The target is the bacterial ribonuclease VapC.

Target sequence: MFLLDSDTVIFALKGNPAVRANLKVHLEAPIKVSVVTCMELYYGAYKSQKVNSNLAKIRTLEESLEVIPLGPEISGVFGKLKAQLESSGARLDDFDLAIAACALAYDLTLVTNNTKHFRRVEGLKLANWTKYP

Starting nanobody sequence: EVQLQESGGGLVQAGGSLRLSCAASGSLLRYYDSGWYRQAPGKQREVVAVIRKYAGIKYVDSVKGRFTISRDNAKNTVYLQMNSLKPEDTAVYYCNVKPVLLPDENEWGKGTLVTVSS

Co-folded model of the target and the binder:
């Protein structure tokens, strides 16, 4: 089961061939996004030159993917992760921490092109769909 | 590779009903967004109804309250129940599926003709 970050979703929407190949190979696997990813997509749409077109794409996406909220089950995972990374000197910003916490809490593979950044999170499963399957 | 076969079209008098079926093979419909489209003579193909993978049902305004889209995952089939048919509903009706995040990867059926006589 996969959790996509915002860059992976954007690559898919822009037709990145490697990301599209991975989507086809994993067609039968559950593909999810966090509400944090949705927040980033909406921010990008409102900054864009094609606001209404991009908003429509995001609304369609929200109907076609499972959106994971930041519920209470993620709170403890987030707090533990942030404290552990600070004590080891390995920091992530709060949005990245929230996405990582979602993946850990639900045992999802986080799909990102920034795997070096996220490998600091112990136990986090990672995939990079900008690489061909 | 998913393949689609429509059935249930035909000639019906105005005010009548038809049920269209779209049977899928080669893959499972639960992996796709599904929809019904129609093309009247001399017009472009238009969306009629869509049922998204995770719920979300939408209809074009001209069919709201008259048409119902549904999906039976056990039979791997999408349906369009068409009630209170009007002559302007006359068209070739096409079933369509697409994977999530791959909107250009449409798969279409061959179509089924619906003719509504006055």
């Amino acid at each position: 089961m996969f959790l996509l970050d915002s860059d992976t979703v954007i690559f898919a929407l822009k037709g990145n061939p490697a990301v599209r190949a991975n989507l086809k190979v994993h067609l039968e696997a559950p593909i999810k996004v966090s509400v944090v990813t949705c927040m980033e997509l909406y921010y990008g749409a409102y900054k864009s030159q094609k606001v209404n077109s991009n908003l429509a794409k995001i609304r369609t996406l929200e109907e076609s993917l499972e959106v994971i909220p930041l519920g209470p089950e993620i709170s403890g995972v987030f707090g533990k992760l942030k404290a552990q990374l600070e004590s080891s000197g390995a920091r992530l910003d709060d949005f990245d921490l929230a996405i990582a916490a979602c993946a850990l809490a639900y045992d999802l593979t986080l799909v990102t092109n920034n795997t070096k950044h996220f490998r600091r999170v112990e136990g986090l499963k990672l995939a990079n769909w900008t690489k061909y399957p | 590779e998913v393949q689609l076969q429509e059935s249930g079209g035909g000639l019906v008098q105005a005010g009548g009903s038809l049920r269209l079926s779209c049977a899928a093979s080669g893959s499972l419909l639960r992996y796709y967004d599904s929809g019904w489209y129609r093309q009247a003579p001399g017009k472009q193909r238009e969306v009629v109804a869509v049922i998204r993978k995770y719920a979300g049902i939408k209809y074009v305004d001209s069919v709201k309250g008259r048409f119902t889209i549904s999906r039976d995952n056990a039979k791997n089939t999408v349906y369009l129940q068409m009630n209170s048919l009007k002559p302007e509903d006359t068209a070739v009706y096409y079933c369509n599926v697409k994977p999530v995040l791959l909107p250009d990867e449409n798969e279409w059926g061959k179509g089924t003709l619906v003719t509504v006589s006055s």

Every structure and binding effect described here is a computed prediction, not a measurement.

The first variant, Y32M, ranks lower than the starting design. The binder's Tyr32, in CDR1, rests against Leu27 in a target loop. With methionine there, the model cannot place the binder reliably, so there are no new contacts to inspect. A broad, rigid ring may cover the leucine better than a flexible chain does.

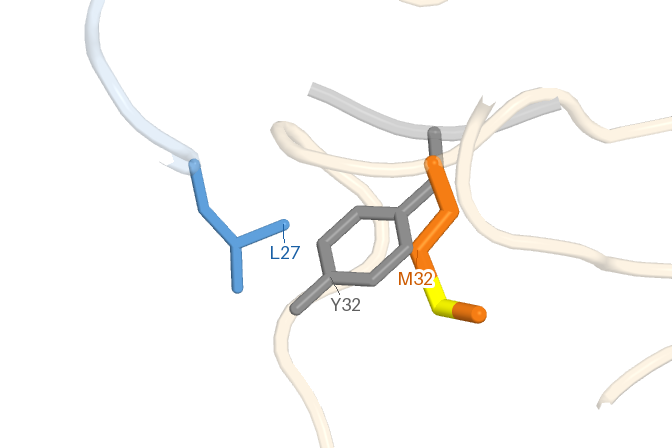
Y32M beside target Leu27, with the old side chain in gray, the new one in orange and target residues in blue. Throughout, dashed lines are the polar contacts of just the one model drawn; some don't hold up in repeat predictions, and the text doesn't count them.

Y54F leaves the ranking about the same, and the starting design remains the current lead. In CDR2, Tyr54 lies against target Ser64 and Leu65. Phenylalanine keeps these contacts, reaches target Glu66 and forms a backbone-to-backbone hydrogen bond with target Glu63. The tyrosine hydroxyl therefore seems to contribute little.

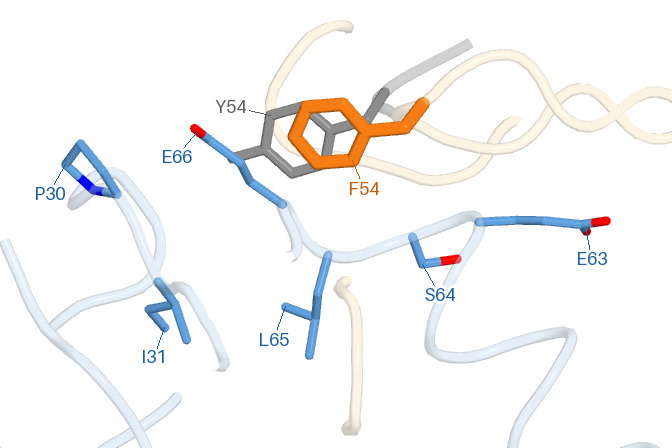
Y54F with target Glu63, Ser64, Leu65 and Glu66.

For R52T, the predicted effect is negative. Arg52, also in CDR2, lies along Glu63 of a target helix and forms a salt bridge with it. The variant has no dependable modelled pose, but threonine is short and neutral, so losing that charge pair is a likely cause.

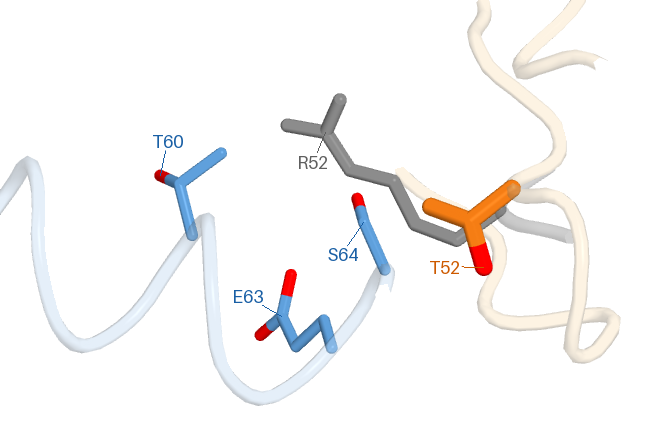
R52T near target Thr60, Glu63 and Ser64.

L101D is predicted to destabilize the complex. Leu101 of CDR3 sits among target Ala12, Leu13, Leu23 and Leu61, a hydrophobic patch formed by helices. The variant's placement is uncertain, but burying aspartate here would presumably strip water from a charge that these side chains cannot compensate.

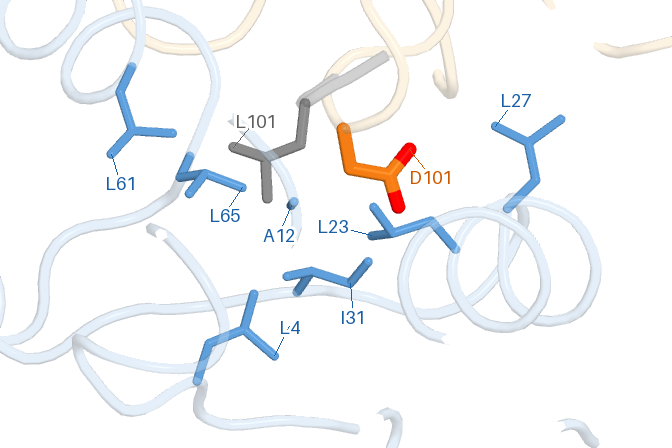
L101D laid onto the earlier design's pose, among target residues including Ala12, Leu23, Leu61 and Leu65.

With L102F, predicted binding is weaker. The binder's Leu102, next along CDR3, leans on Arg20 and Leu23 of a target helix. Phenylalanine is also hydrophobic, but its ring may be too bulky or stiff for this surface. No reliable pose emerges to check that idea.

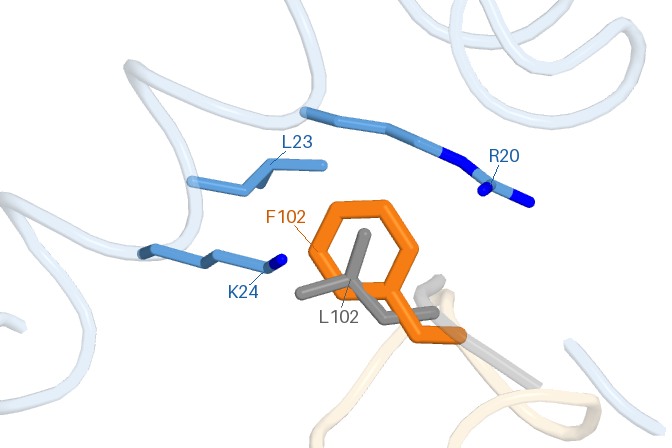
L102F beside target Arg20, Leu23 and Lys24.

K53Q ranks higher and becomes the current lead. Lys53 in CDR2 only grazes target Ser64, whereas glutamine settles against it. In CDR1, Ser27 also gains a hydrogen bond to target Glu28, and Tyr31 gains one to that residue's backbone. A neutral amide may fit beside the serine more easily than a charge, though the benefit could also come from the adjustment in CDR1.

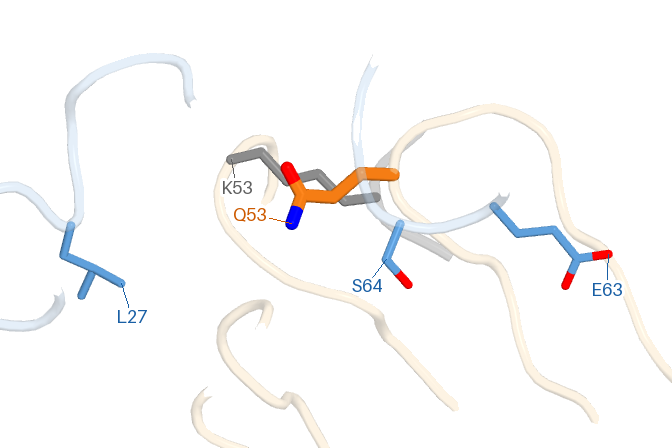
K53Q with target Leu27, Glu63 and Ser64.

On this background, R52S ranks far lower. The binder's Arg52 here contacts target Thr60 as well as its salt-bridge partner, Glu63. The model finds no convincing arrangement for the variant. Like threonine, serine lacks the reach and positive charge that this position appears to need.

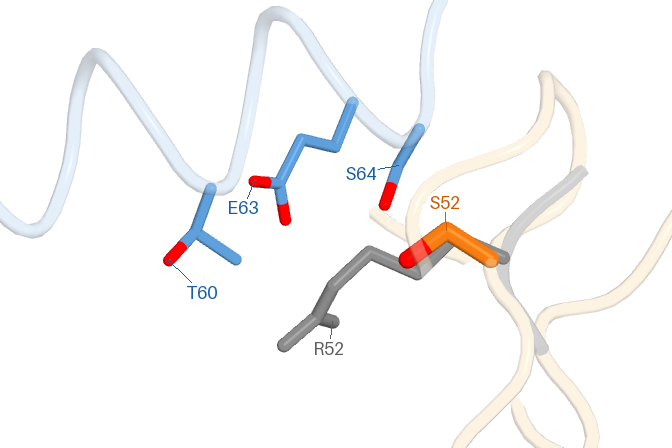
R52S near target Thr60, Glu63 and Ser64.

Y31N is predicted to stabilize the complex and joins K53Q in the current lead. The binder's Tyr31 touches target Glu28 and hydrogen-bonds to its backbone. Asparagine instead bonds to the backbones of target Leu27 and Ala29 while nestling against Leu27 and Ile31. The neighbouring binder residue, Arg30, now bonds to the backbone of target Glu28 and meets Ala29 and Pro30. A small amide can both donate and accept hydrogen bonds, which probably lets CDR1 fit closely along the exposed backbone of this loop.

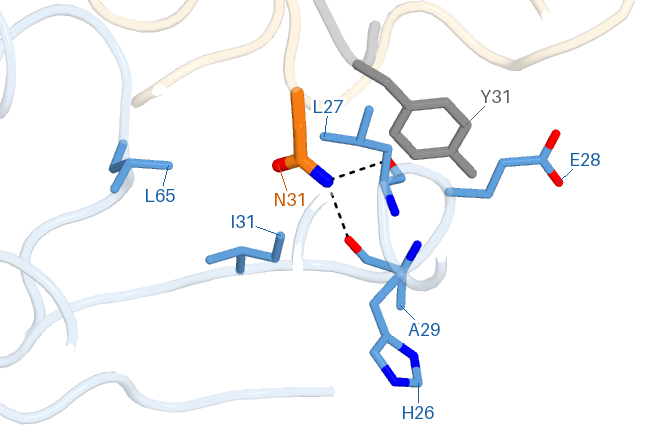
Y31N with target Leu27, Glu28, Ala29 and Ile31.

The N31L variant is less likely to bind, by the model. Leucine gives up asparagine's hydrogen bonds and contacts only target Glu28, and the binder's Arg30 loses its hold on the loop. Binder Gln53 gains contact with target Ser64, including a hydrogen bond to its backbone, but this does not offset the loss. Since leucine is roughly asparagine's size, the comparison suggests that polarity matters, beyond simply being smaller than tyrosine.

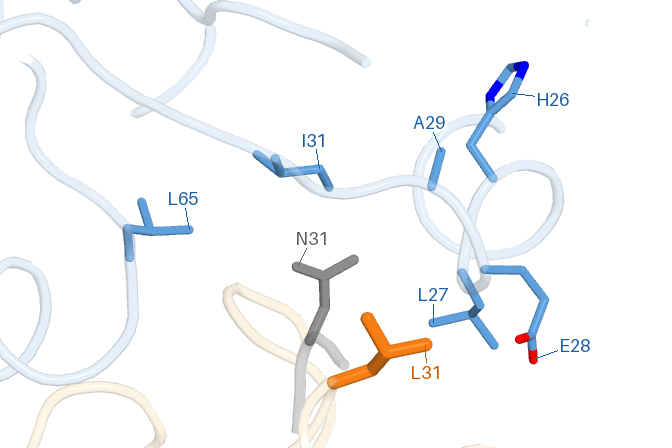
N31L with target Leu27, Glu28, Ala29 and Ile31.

D33L has a negative predicted effect. Asp33 in CDR1 hydrogen-bonds to target Ser64, while leucine merely brushes Ser64 and Thr60. Binder Ser27 also loses its bond to target Glu28, and binder Arg30 its contact with target Ala29. The serine hydroxyl seems to want a polar partner, which a hydrocarbon side chain cannot supply.

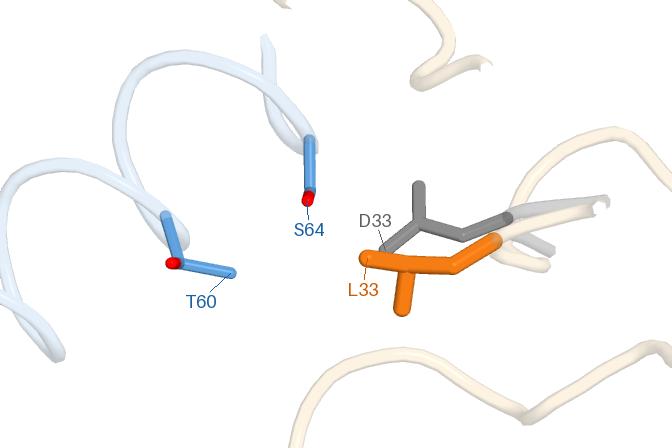
D33L beside target Thr60 and Ser64.

Predicted binding is stronger with L102M, and the mutation is carried forward. In this background, leucine and methionine both lie against target Arg20, Leu23 and Lys24, and the variant loses the hydrogen bond from binder Ser27 to target Glu28. The contacts thus do not explain the gain. One possibility is that unbranched, flexible methionine follows the helix surface better than either leucine or phenylalanine.

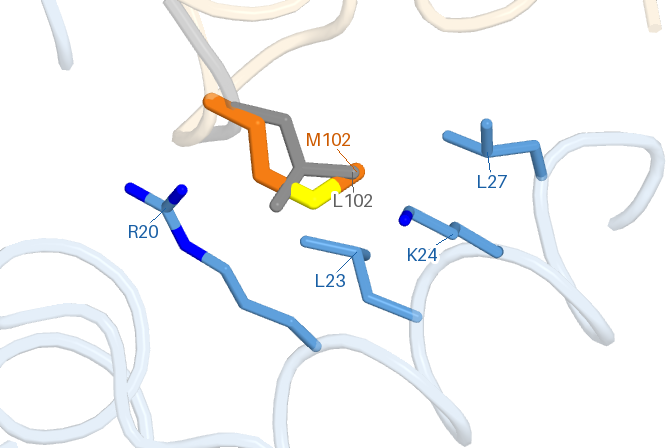
L102M among target Arg20, Leu23, Lys24 and Leu27.

N31F ranks lower than the current lead. Like leucine at this position, phenylalanine touches only target Glu28 and cannot reproduce asparagine's side-chain hydrogen bonds. Binder Ser27 regains its bond to Glu28, but binder Leu28 no longer rests on that residue, and binder Arg30 loses its links to target Glu28 and Pro30. Tyrosine, leucine and phenylalanine all fare worse than asparagine, which points to a preference for a compact polar group.

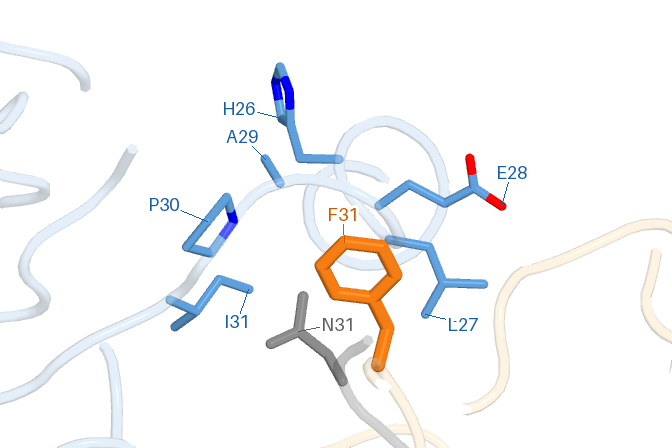
N31F alongside target residues His26 through Ile31.

Applied to the current lead, R52S gives weaker predicted binding. This time the variant's contacts can be read: serine still touches target Glu63, but the salt bridge and the contact with target Thr60 are gone. Simply being next to the glutamate is apparently no substitute for pairing with its charge.

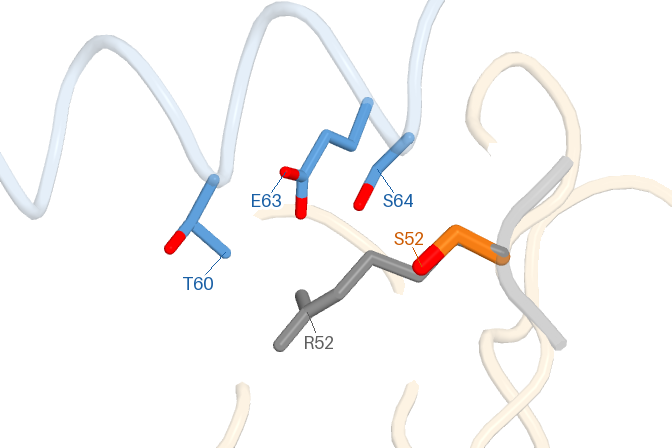
R52S with target Thr60, Glu63 and Ser64.

By the model, Y54L makes the nanobody less likely to bind. Tyr54 in the current lead has a backbone-to-backbone hydrogen bond with target Glu63 and lies over Ser64, Leu65 and Glu66. Leucine retains all of this and also leans on Glu63, so no lost contact accounts for the result. Because phenylalanine is tolerated in the starting design, a flat aromatic ring may be what suits this surface.

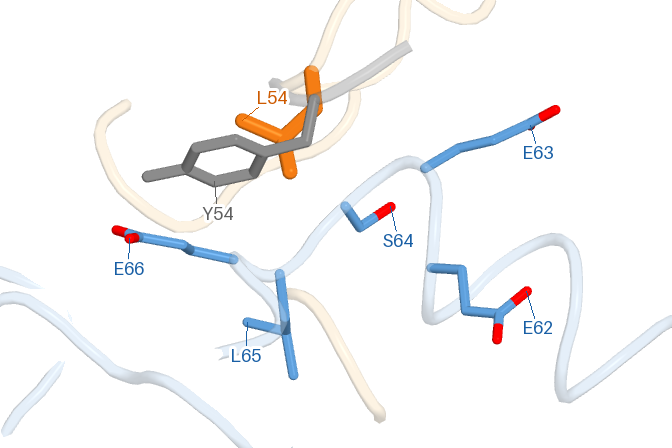
Y54L alongside target residues Glu62 through Glu66.

The predicted effect of R30K is strongly negative. Binder Arg30 bonds to the backbone of target Glu28 and covers Ala29 and Pro30, whereas lysine makes no lasting contact with the target. Binder Leu28 also loses its backbone hydrogen bond to target Glu28, and binder Asn31 loses its links to target Ala29 and Ile31. The charge is unchanged, so arginine's flat guanidinium group, a versatile hydrogen-bond donor, is probably what steadies this part of CDR1.

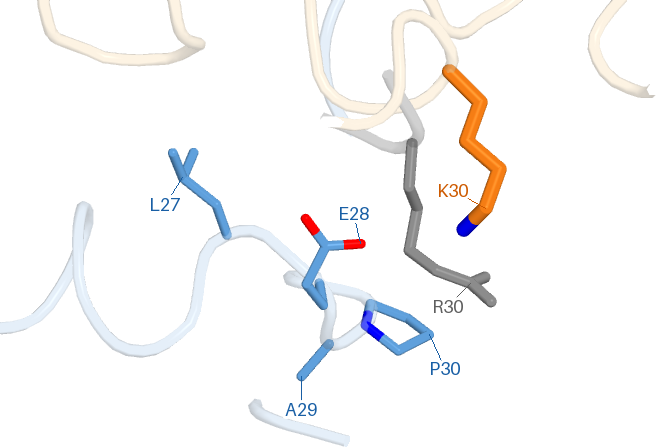
R30K with target Leu27, Glu28, Ala29 and Pro30.

Y32K is predicted to destabilize the complex greatly. Where the binder's Tyr32 rests on target Leu27, lysine only skims Leu27 and Glu28. Binder Asn31 comes away from target Leu27 and Ile31, and binder Arg30 from target Pro30, although binder Ser27 recovers its bond to target Glu28. Together with Y32M, this suggests that the ring both covers the leucine and supports its CDR1 neighbours.

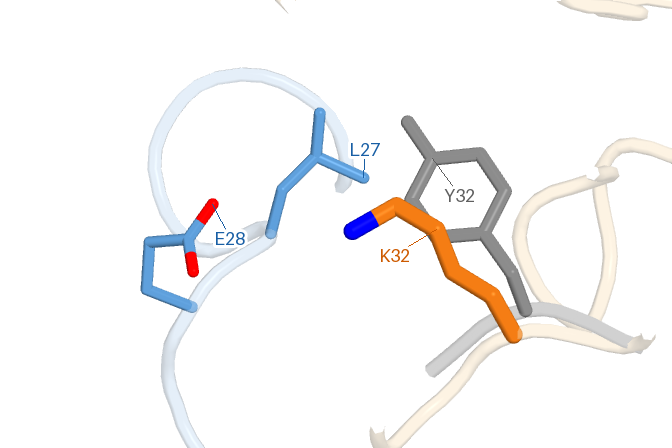
Y32K beside target Leu27 and Glu28.

The best design overall is K53Q+Y31N+L102M. It ranks far higher than the starting nanobody, and the model has moderate confidence in its interface.

Final sequence: EVQLQESGGGLVQAGGSLRLSCAASGSLLRNYDSGWYRQAPGKQREVVAVIRQYAGIKYVDSVKGRFTISRDNAKNTVYLQMNSLKPEDTAVYYCNVKPVLMPDENEWGKGTLVTVSS

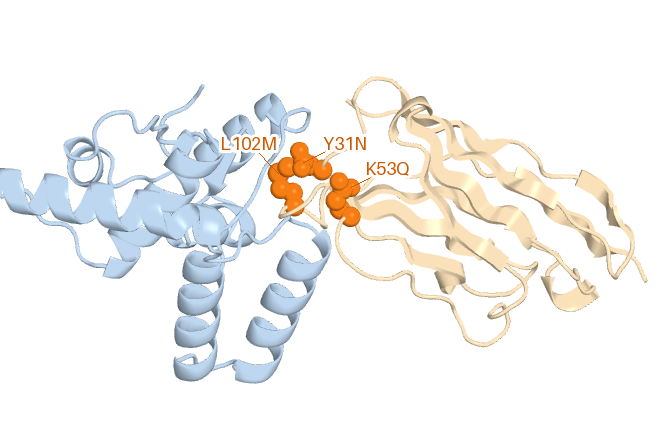
The whole final complex, with the target in pale blue, the binder in pale orange and the side chains changed by K53Q+Y31N+L102M as orange spheres.

Along the target stretch from Leu27 to Ile31, the predictions favor a CDR1 that hydrogen-bonds to the backbone, using arginine at binder position 30 and asparagine at 31, with tyrosine at 32 covering target Leu27. Around target Glu63 and Ser64, they favor a long, positive arginine at binder position 52, a hydrogen-bonding aspartate at 33, glutamine over lysine at 53 and an aromatic ring at 54. In CDR3, they favor leucine at 101 in the target's hydrophobic patch and flexible methionine at 102 against the helix. Modelled salt bridges also join binder Lys58 to target Glu63, binder Asp104 to target Arg20, and binder Glu105 to target Arg20 and Lys24, although no variant tests them.

The predictions disfavor a charged aspartate in the hydrophobic patch, short neutral residues at binder position 52, hydrophobic replacements at 31 or 33, a bulky ring at 102, and loss of the ring at 32 or 54. Even lysine for arginine at 30 is predicted to be costly, so a side chain needs the shape and hydrogen-bonding groups that its part of VapC calls for, as well as a suitable charge.